# Interface mutations in a nanobody against a winged helix-turn-helix regulator

A site made of a loop and its neighboring helices and strand poses a mixed chemical problem: a binder must cover nonpolar surface without stranding the polar groups that it shields from water. The target here is a winged helix-turn-helix transcriptional regulator from Streptomyces, and the binder is a 126-residue nanobody. All structures and binding effects are computed rather than measured, and may be mistaken.

Target sequence: MYATLGPQAARTFLAADTFDRDSPTRAVLGHVTNRWASLILAALTEGPYRYSALHHRIGGISQQMLSRNLKSLVGYGLVDRSKQANFPPHVTYTLTARGAELAEPLCALIHRVGAHAHELLQDQAESPTASKRHAPTSMTAEEGDPA

Starting nanobody: QVQLVESGGGLVQAGGSLRLSCAASGRTSRRYAMGWFRQAQGKEREFVATIFLNTDITYYTNSVKGRFTISRDDATNTVYLQMNSLKPEDTAIYYCAARRNGLIYLIEKPSAYDYWGQGTQVTVSS

Backbone model:
């Protein structure tokens, strides 16, 4: 265990194969940290959601993208899909304990991104590699890369 | 900081009804869950029902499903427990509780709740 880094209480250790193309860590990381998965996990830290409420909560997500990411997150055991049977019975999505464990650092990242978002966007627009000054529309790389 | 004040307890015949209220003072948010626990004489405090403030989704322990309904009034910051078809087994001190996160896997654990009311006695005579 290395020394602690600032206010975090523990040193972070990376799996030895983290940077290997085919590592289990890389495979899961893509499905947890993509644009929609991270927002779904963040929203579920607020409490349980029915599908339509979650769809509304995450602006701009299509039903196809919401369903695909929910299926993946449920398959990894990070999200629970259950009928909490009272009247009327509805399918409800919630974080599992493991899902909450992973959502915590994701929310911290999202918070930090939000704190600097205007500056980061400005810097990108002025970058020498920013040959495209139009926003890539449906080409949000997050959707095309990890899936 | 949240303070919780229960009311509505009392003595009732089996088959009767009571409505408990829990008025919350202080700030709550969509991340809060609020609910009810009960403690019968000589037993540990047990989960009864919870409502999550993000979506008003509710959860109940099995023994009260279909008989109890938790609800809230956002305008008055009050949570209610409507208790119908009461049984002598429902006799207990009922506590309102609140916690500052929406994590469902913790709803049955009293130690996961940050704020508690003083309790109100419900007695169901046979």
């Amino acid at each position: 265990m290395y020394a602690t880094l600032g206010p975090q209480a523990a040193r972070t250790f990376l799996a030895a194969d983290t940077f290997d193309r085919d590592s289990p860590t890389r495979a899961v990381l893509g499905h947890v940290t993509n644009r929609w998965a991270s927002l779904i996990l963040a929203a579920l830290t607020e409490g349980p959601y029915r599908y339509s409420a979650l769809h509304h909560r995450i602006g701009g997500i299509s039903q196809q993208m919401l369903s695909r990411n929910l299926k993946s997150l449920v398959g990894y055991g990070l999200v629970d899909r259950s009928k909490q049977a009272n009247f009327p019975p509805h399918v409800t999505y919630t974080l599992t304990a493991r899902g909450a464990e992973l959502a915590e650092p994701l929310c911290a990242l999202i918070h930090r991104v939000g704190a600097h978002a205007h500056e980061l966007l400005q810097d990108q627009a002025e970058s020498p590699t920013a040959s495209k000054r139009h926003a890539p529309t449906s080409m949000t790389a997050e959707e095309g890369d990890p899936a | 900081q949240v303070q919780l004040v229960e009311s509505g307890g009392g003595l009732v015949q089996a088959g009767g009804s009571l409505r408990l209220s829990c008025a919350a003072s202080g700030r709550t948010s969509r991340r809060y869950a609020m609910g009810w626990f009960r403690q019968a004489q000589g037993k540990e405090r047990e989960f009864v029902a919870t409502i999550f403030l993000n979506t008003d989704i509710t959860y109940y322990t099995n023994s009260v499903k279909g008989r109890f309904t938790i609800s809230r009034d956002d305008a008055t910051n009050t949570v209610y427990l409507q208790m119908n078809s009461l049984k002598p087994e429902d006799t207990a001190i009922y506590y309102c509780a609140a916690r500052r996160n929406g994590l469902i896997y913790l709803i049955e654990k009293p130690s996961a709740y940050d704020y508690w009311g003083q309790g109100t006695q419900v007695t169901v005579s046979s």

Numbering is sequential along each chain rather than by an antibody scheme. Target residues are labeled as such, and all others are the binder's. Each mutant is made from and compared with the baseline, the best design so far.

## 1. R31I/Y32K/R99S

Assessed against the starting design, the R31I/Y32K/R99S mutant is predicted to bind better. In CDR1, Y32 has no lasting contact, whereas K32 lies against target E46, where a positive charge plausibly suits the carboxylate. I31 loses the marginal touch of R31 on that glutamate, and CDR3 position 99 stays off the target.

Meanwhile, R30 gives up its salt bridge to target E46 and its hydrogen bond to target Y49, but escapes the like charge of target R57. Better placement of charge may underlie the gain, although no mutation is isolated. All three are carried forward.

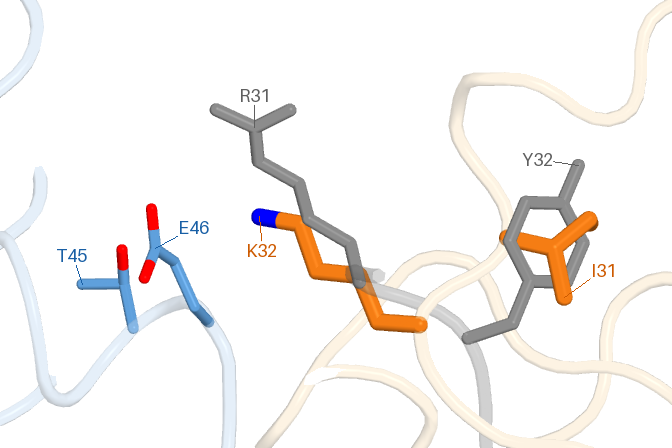
Y32K and R31I near target T45 and E46, with old side chains in gray, new ones in orange and target residues in blue. Here and below, any dashes link polar atoms that lie close in one sampled model; the text follows the consensus of the predictions, so the two can differ.

## 2. N54S/T55S/Y105L

Relative to the baseline, N54S/T55S/Y105L sharply lowers predicted affinity. In CDR2, N54 rests against target E46, G47 and Y49 and hydrogen-bonds to the backbone of target G47 and P48. The shorter serine only grazes this stretch and loses those bonds. S55 retains the interactions of T55 with the backbone of target P48 and with target Y49.

In CDR3, Y105 covers target T96 and A97, while leucine reaches only the latter. Positions 54 and 105 are therefore the likelier causes. The baseline stands.

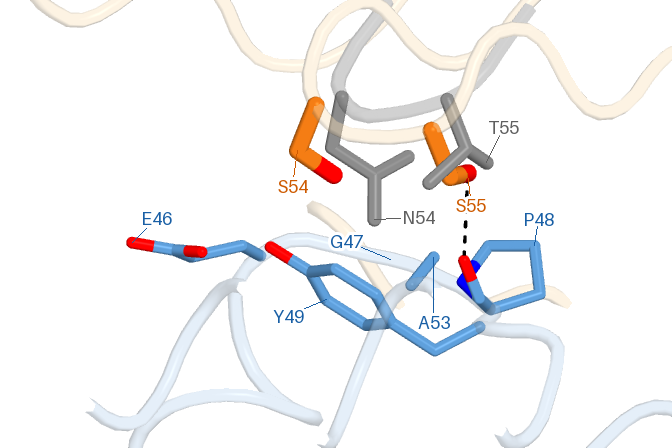
N54S and T55S beside target E46, G47, P48 and Y49.

## 3. T55D/Y59R/G102R/Y105F

The prediction for T55D/Y59R/G102R/Y105F is strongly affinity-reducing. The mutant cannot be placed reliably on the target, so only the old contacts offer clues. G102 in CDR3 skims target L44 through P48, where arginine may not fit, and aspartate would bring a charge to where T55 bonds to the backbone of target P48. The effects of replacing Y59, which brushes target P48 and T92, and of removing the Y105 hydroxyl cannot be separated from these. None of the mutations is kept.

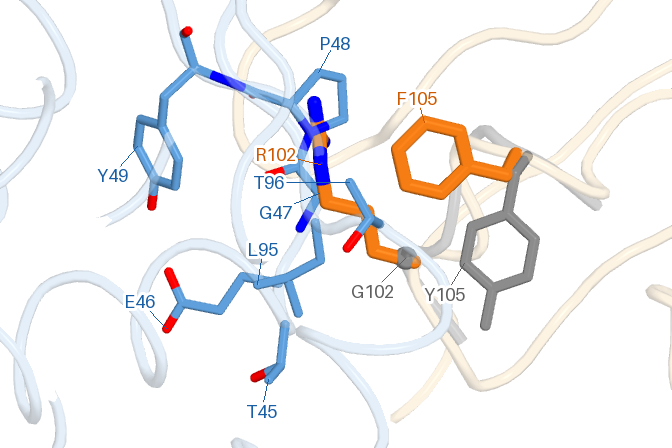
Y105F and G102R, overlaid on the baseline pose, near target T45 through Y49, L95 and T96.

## 4. I104A

The nanobody bearing I104A is modeled to hold the target better than the baseline does. Both isoleucine and alanine at this CDR3 position touch target T94 on the strand, so the contacts do not explain the gain. They do show that a methyl group is enough to reach the threonine. I104A joins the baseline.

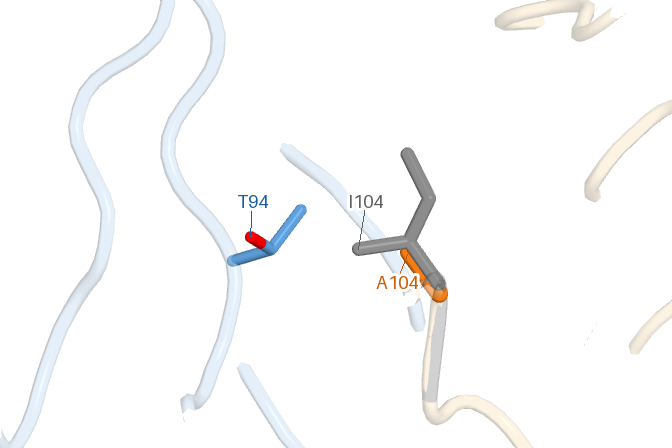
I104A next to target T94.

## 5. L103T

Given L103T, the mutant is expected to fall short of the baseline in binding. L103 in CDR3 sits against target L95 and A100, both nonpolar, and threonine scarcely reaches either. A shorter, more polar side chain probably buries less of this hydrophobic patch. A new contact between F52 and target G47 does not make up the loss, and leucine stays.

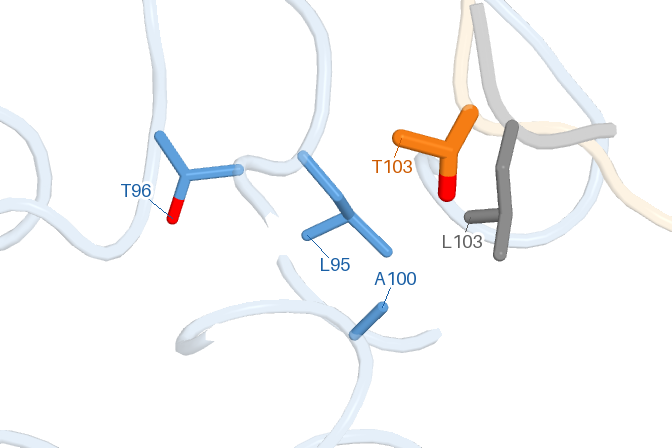
L103T with target L95, T96 and A100.

## 6. R30S/A33S/L103F/A104Q

Compared with the baseline, R30S/A33S/L103F/A104Q is computed to bind better. F103 keeps the contacts with target L95 and A100 and extends to target T45, while the G102 backbone gains a hydrogen bond to the backbone of that threonine. Q104 still meets target T94, and positions 30 and 33 have no persistent contact before or after.

The broader aromatic ring may fill the patch more completely and seat CDR3 against the end of the helix, but it cannot be credited alone. All four mutations are carried forward.

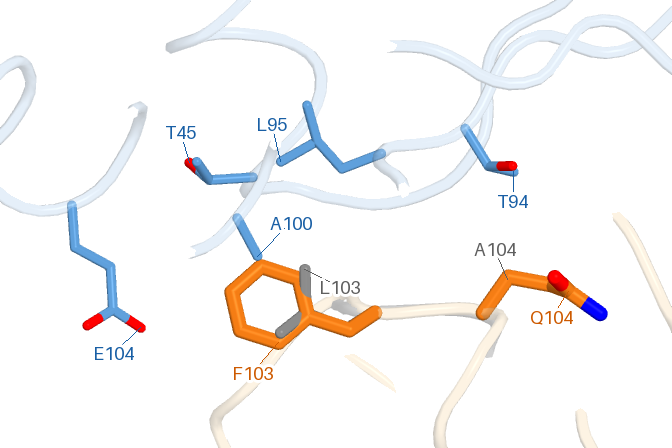
L103F and A104Q with target T45, T94, L95 and A100.

## 7. K32Y/F52Y/F103L/Q104G

Against the baseline, K32Y/F52Y/F103L/Q104G greatly reduces computed affinity. The new tyrosines keep the old partners, target E46 for position 32 and target G47 and P48 for position 52. However, L103 loses target T45 and L95, retaining only target A100, and G104 has no side chain to offer target T94.

The unchanged N54 also lets go of target E46 and G47, including its hydrogen bond to the latter. The loss thus appears to be spread over CDR2 and CDR3, and the mutant is dropped.

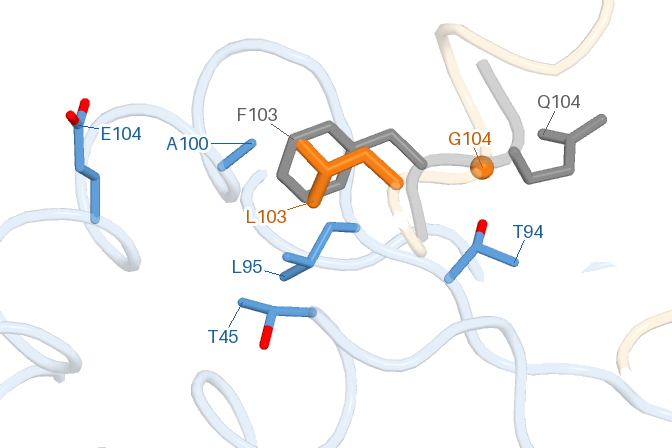
F103L and Q104G with target T45, T94, L95 and A100.

## 8. N54G/T58Q/Y105K

N54G/T58Q/Y105K is predicted to be strongly affinity-reducing. No dependable model of the complex emerges. Glycine removes the amide that N54 presents to the target loop's backbone, and lysine puts a flexible, charged chain in place of the ring lying over target T96, A97 and A100. Either could be costly, whereas T58 has no stable contact to lose. The baseline is unchanged.

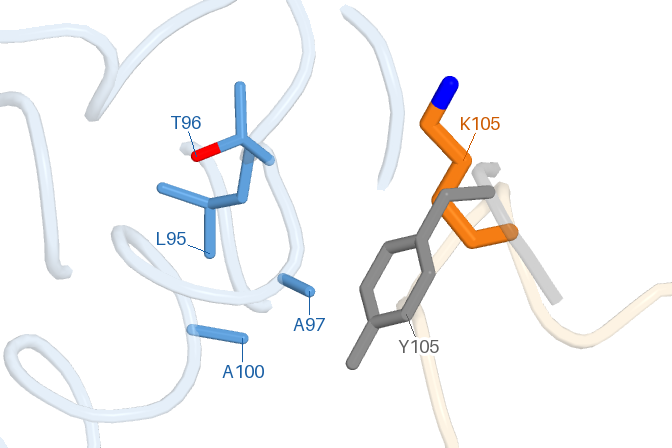
Y105K near target L95, T96, A97 and A100.

## 9. K32L/T55V/F103L/Y105S

The binder carrying K32L/T55V/F103L/Y105S is predicted to stick far less well than the baseline. L32 still touches target E46. Valine resembles threonine in shape but lacks its hydroxyl, and V55 keeps target Y49 while losing the hydrogen bond to target P48. L103 no longer reaches target T45, and S105 leaves target T96, A97 and A100.

The hydrogen bonds from N54 to target G47 and from G102 to target T45 also disappear. Polar and nonpolar losses probably both contribute, and no mutation is retained.

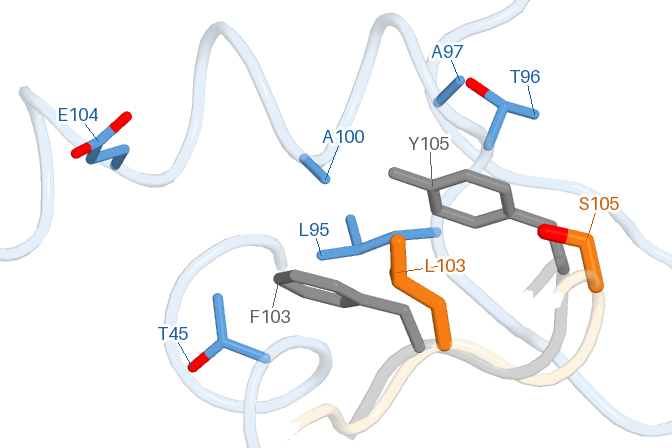
F103L and Y105S with target T45, L95, T96, A97 and A100.

## 10. T55P/I57L/G102F/F103T

With T55P/I57L/G102F/F103T, binding is expected to fall far below the baseline. The bound arrangement is uncertain, leaving several possible causes. Proline has neither a hydroxyl nor a backbone NH to donate to target P48, and leucine reshapes the side chain with which I57 spans target P48, Y49 and R50. F102 adds bulk where the backbone approaches target T45, and threonine at 103 is already unfavorable alone in mutant 5. The baseline stands.

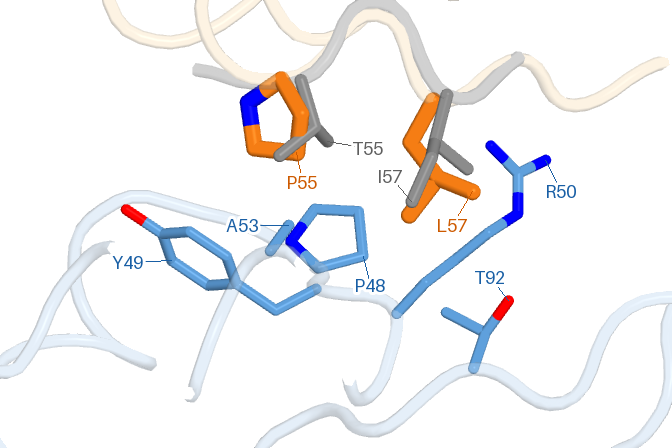
I57L and T55P, overlaid on the baseline pose, near target P48, Y49 and R50.

## 11. Y59T

Evaluated against the baseline, Y59T is predicted to bind worse. In this baseline, the ring of Y59 in CDR2 leans on target P48, whereas threonine makes no sustained contact. Aromatic faces pair well with proline rings, so losing that pairing is the likely cost. Tyrosine is kept.

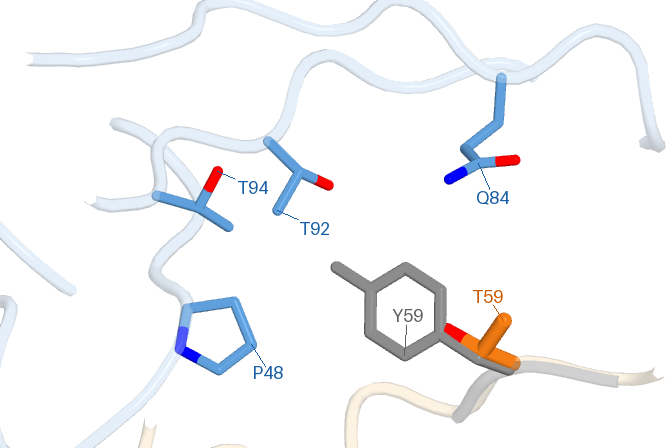
Y59T with target P48, Q84, T92 and T94.

## 12. F52I

With the baseline as reference, F52I lowers modeled affinity by a wide margin. F52 in CDR2 lies on target G47 and P48, and the mutant yields no trustworthy placement. Because glycine leaves the backbone exposed, a flat ring may cover this surface in a way that a branched aliphatic chain cannot. Hydrophobicity alone appears insufficient, and F52 remains.

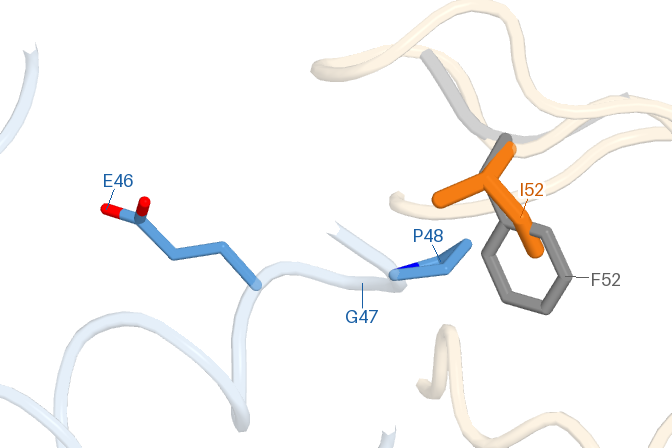
F52I, overlaid on the baseline pose, beside target E46, G47 and P48.

## 13. F52Y/D56G/F103L/Q104T

The computed effect of F52Y/D56G/F103L/Q104T is affinity-reducing. Y52 keeps target P48 but loses target G47, and L103 keeps target L95 and A100 but loses target T45. T104 adds target P48 to the contact with target T94, while position 56 stays disengaged.

The decline is milder than in mutant 7, which shares F52Y/F103L, perhaps because positions 54 and 104 keep their contacts here. The mutations are set aside.

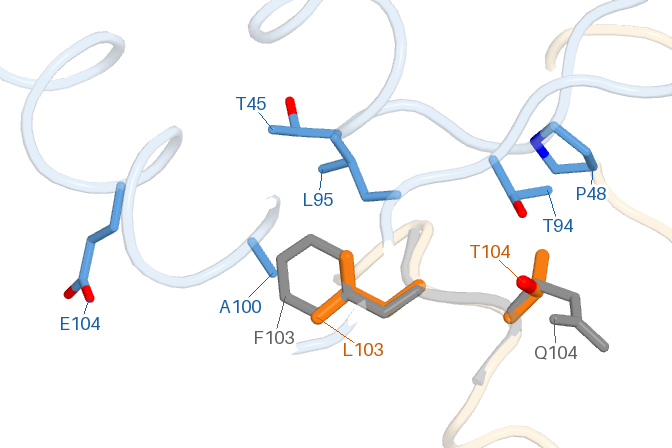
F103L and Q104T with target T45, P48, T94, L95 and A100.

## 14. N54Y/T58N/Y59S

The nanobody with N54Y/T58N/Y59S is modeled to hold the target much more weakly than the baseline does. Y54 touches only target E46 and lacks the hydrogen bonds to target G47 and P48, suggesting that a large ring cannot stand in for the compact amide. S59 loses target P48, as T59 does in mutant 11, and N58 merely grazes target N86. The baseline is retained.

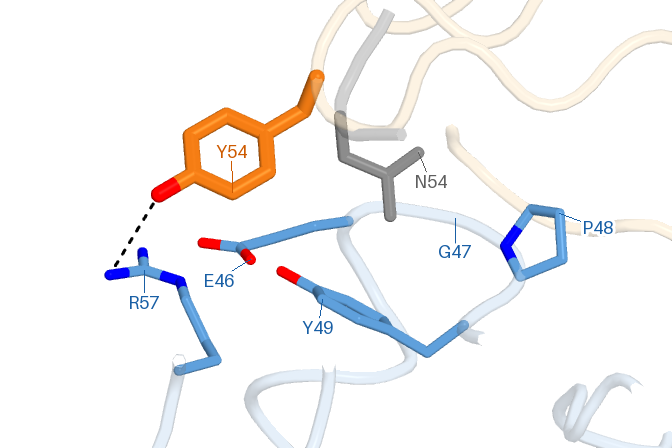
N54Y near target E46, G47, P48, Y49 and R57.

## 15. I57Y/G102Y/F103Q

Given I57Y/G102Y/F103Q, the mutant is expected to trail the baseline in binding by a large margin. Its position on the target is unresolved. The tyrosines may crowd target P48 through R50 at position 57 and disturb the backbone bond to target T45 at position 102. Glutamine would also bring a polar amide to target L95 and A100. None is carried forward.

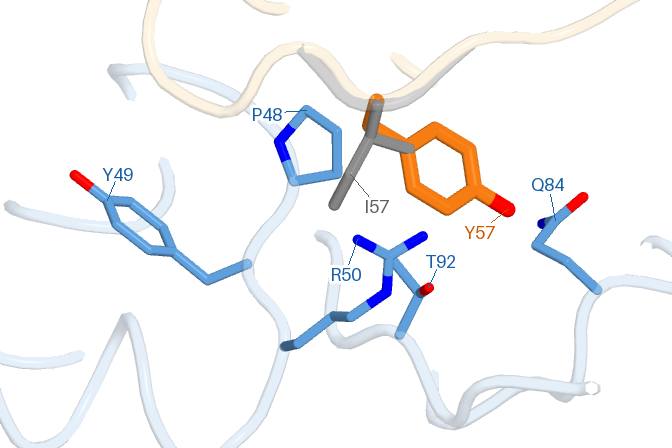
I57Y, overlaid on the baseline pose, near target P48, Y49 and R50.

## Final design and interface preferences

The best design overall is mutant 6, which differs from the start by R30S/R31I/Y32K/A33S/R99S/L103F/I104Q. It is predicted to bind far better than the starting nanobody, and its interface is modeled with confidence.

Final sequence: QVQLVESGGGLVQAGGSLRLSCAASGRTSSIKSMGWFRQAQGKEREFVATIFLNTDITYYTNSVKGRFTISRDDATNTVYLQMNSLKPEDTAIYYCAASRNGFQYLIEKPSAYDYWGQGTQVTVSS

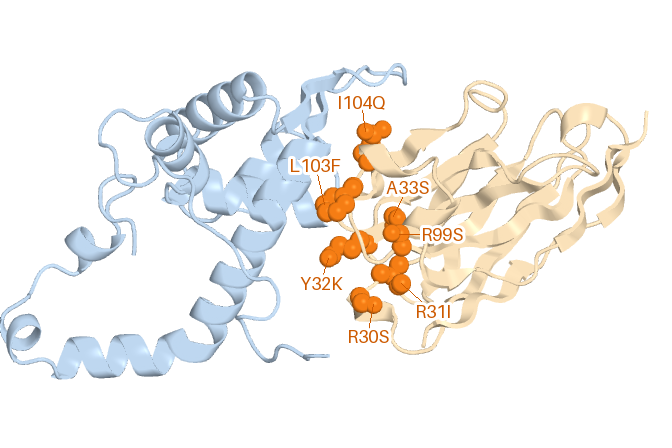
The final complex, with the target in pale blue, the binder in pale orange and side chains that differ from the start as orange spheres.

The predictions favor a binder whose CDR2 surrounds target P48. Aromatic F52 and Y59, each supported by a single mutation, cover the proline together with aliphatic I57, while the compact polar N54 and T55 hydrogen-bond to the loop's backbone. Nearby, K32 meets target E46.

In CDR3, the predictions favor glycine at 102 for a close backbone approach to target T45, a large hydrophobic residue at 103 over target L95 and A100, and tyrosine at 105 across target T96, A97 and A100. Position 104 accommodates alanine or glutamine against target T94.

They disfavor removing the rings at 52 and 59 or making 103 polar. On the less direct evidence of combined mutations, they also argue against bulk at 102, a nonaromatic residue at 105, and any change at 54 or 55 that sacrifices hydrogen bonds to the target backbone.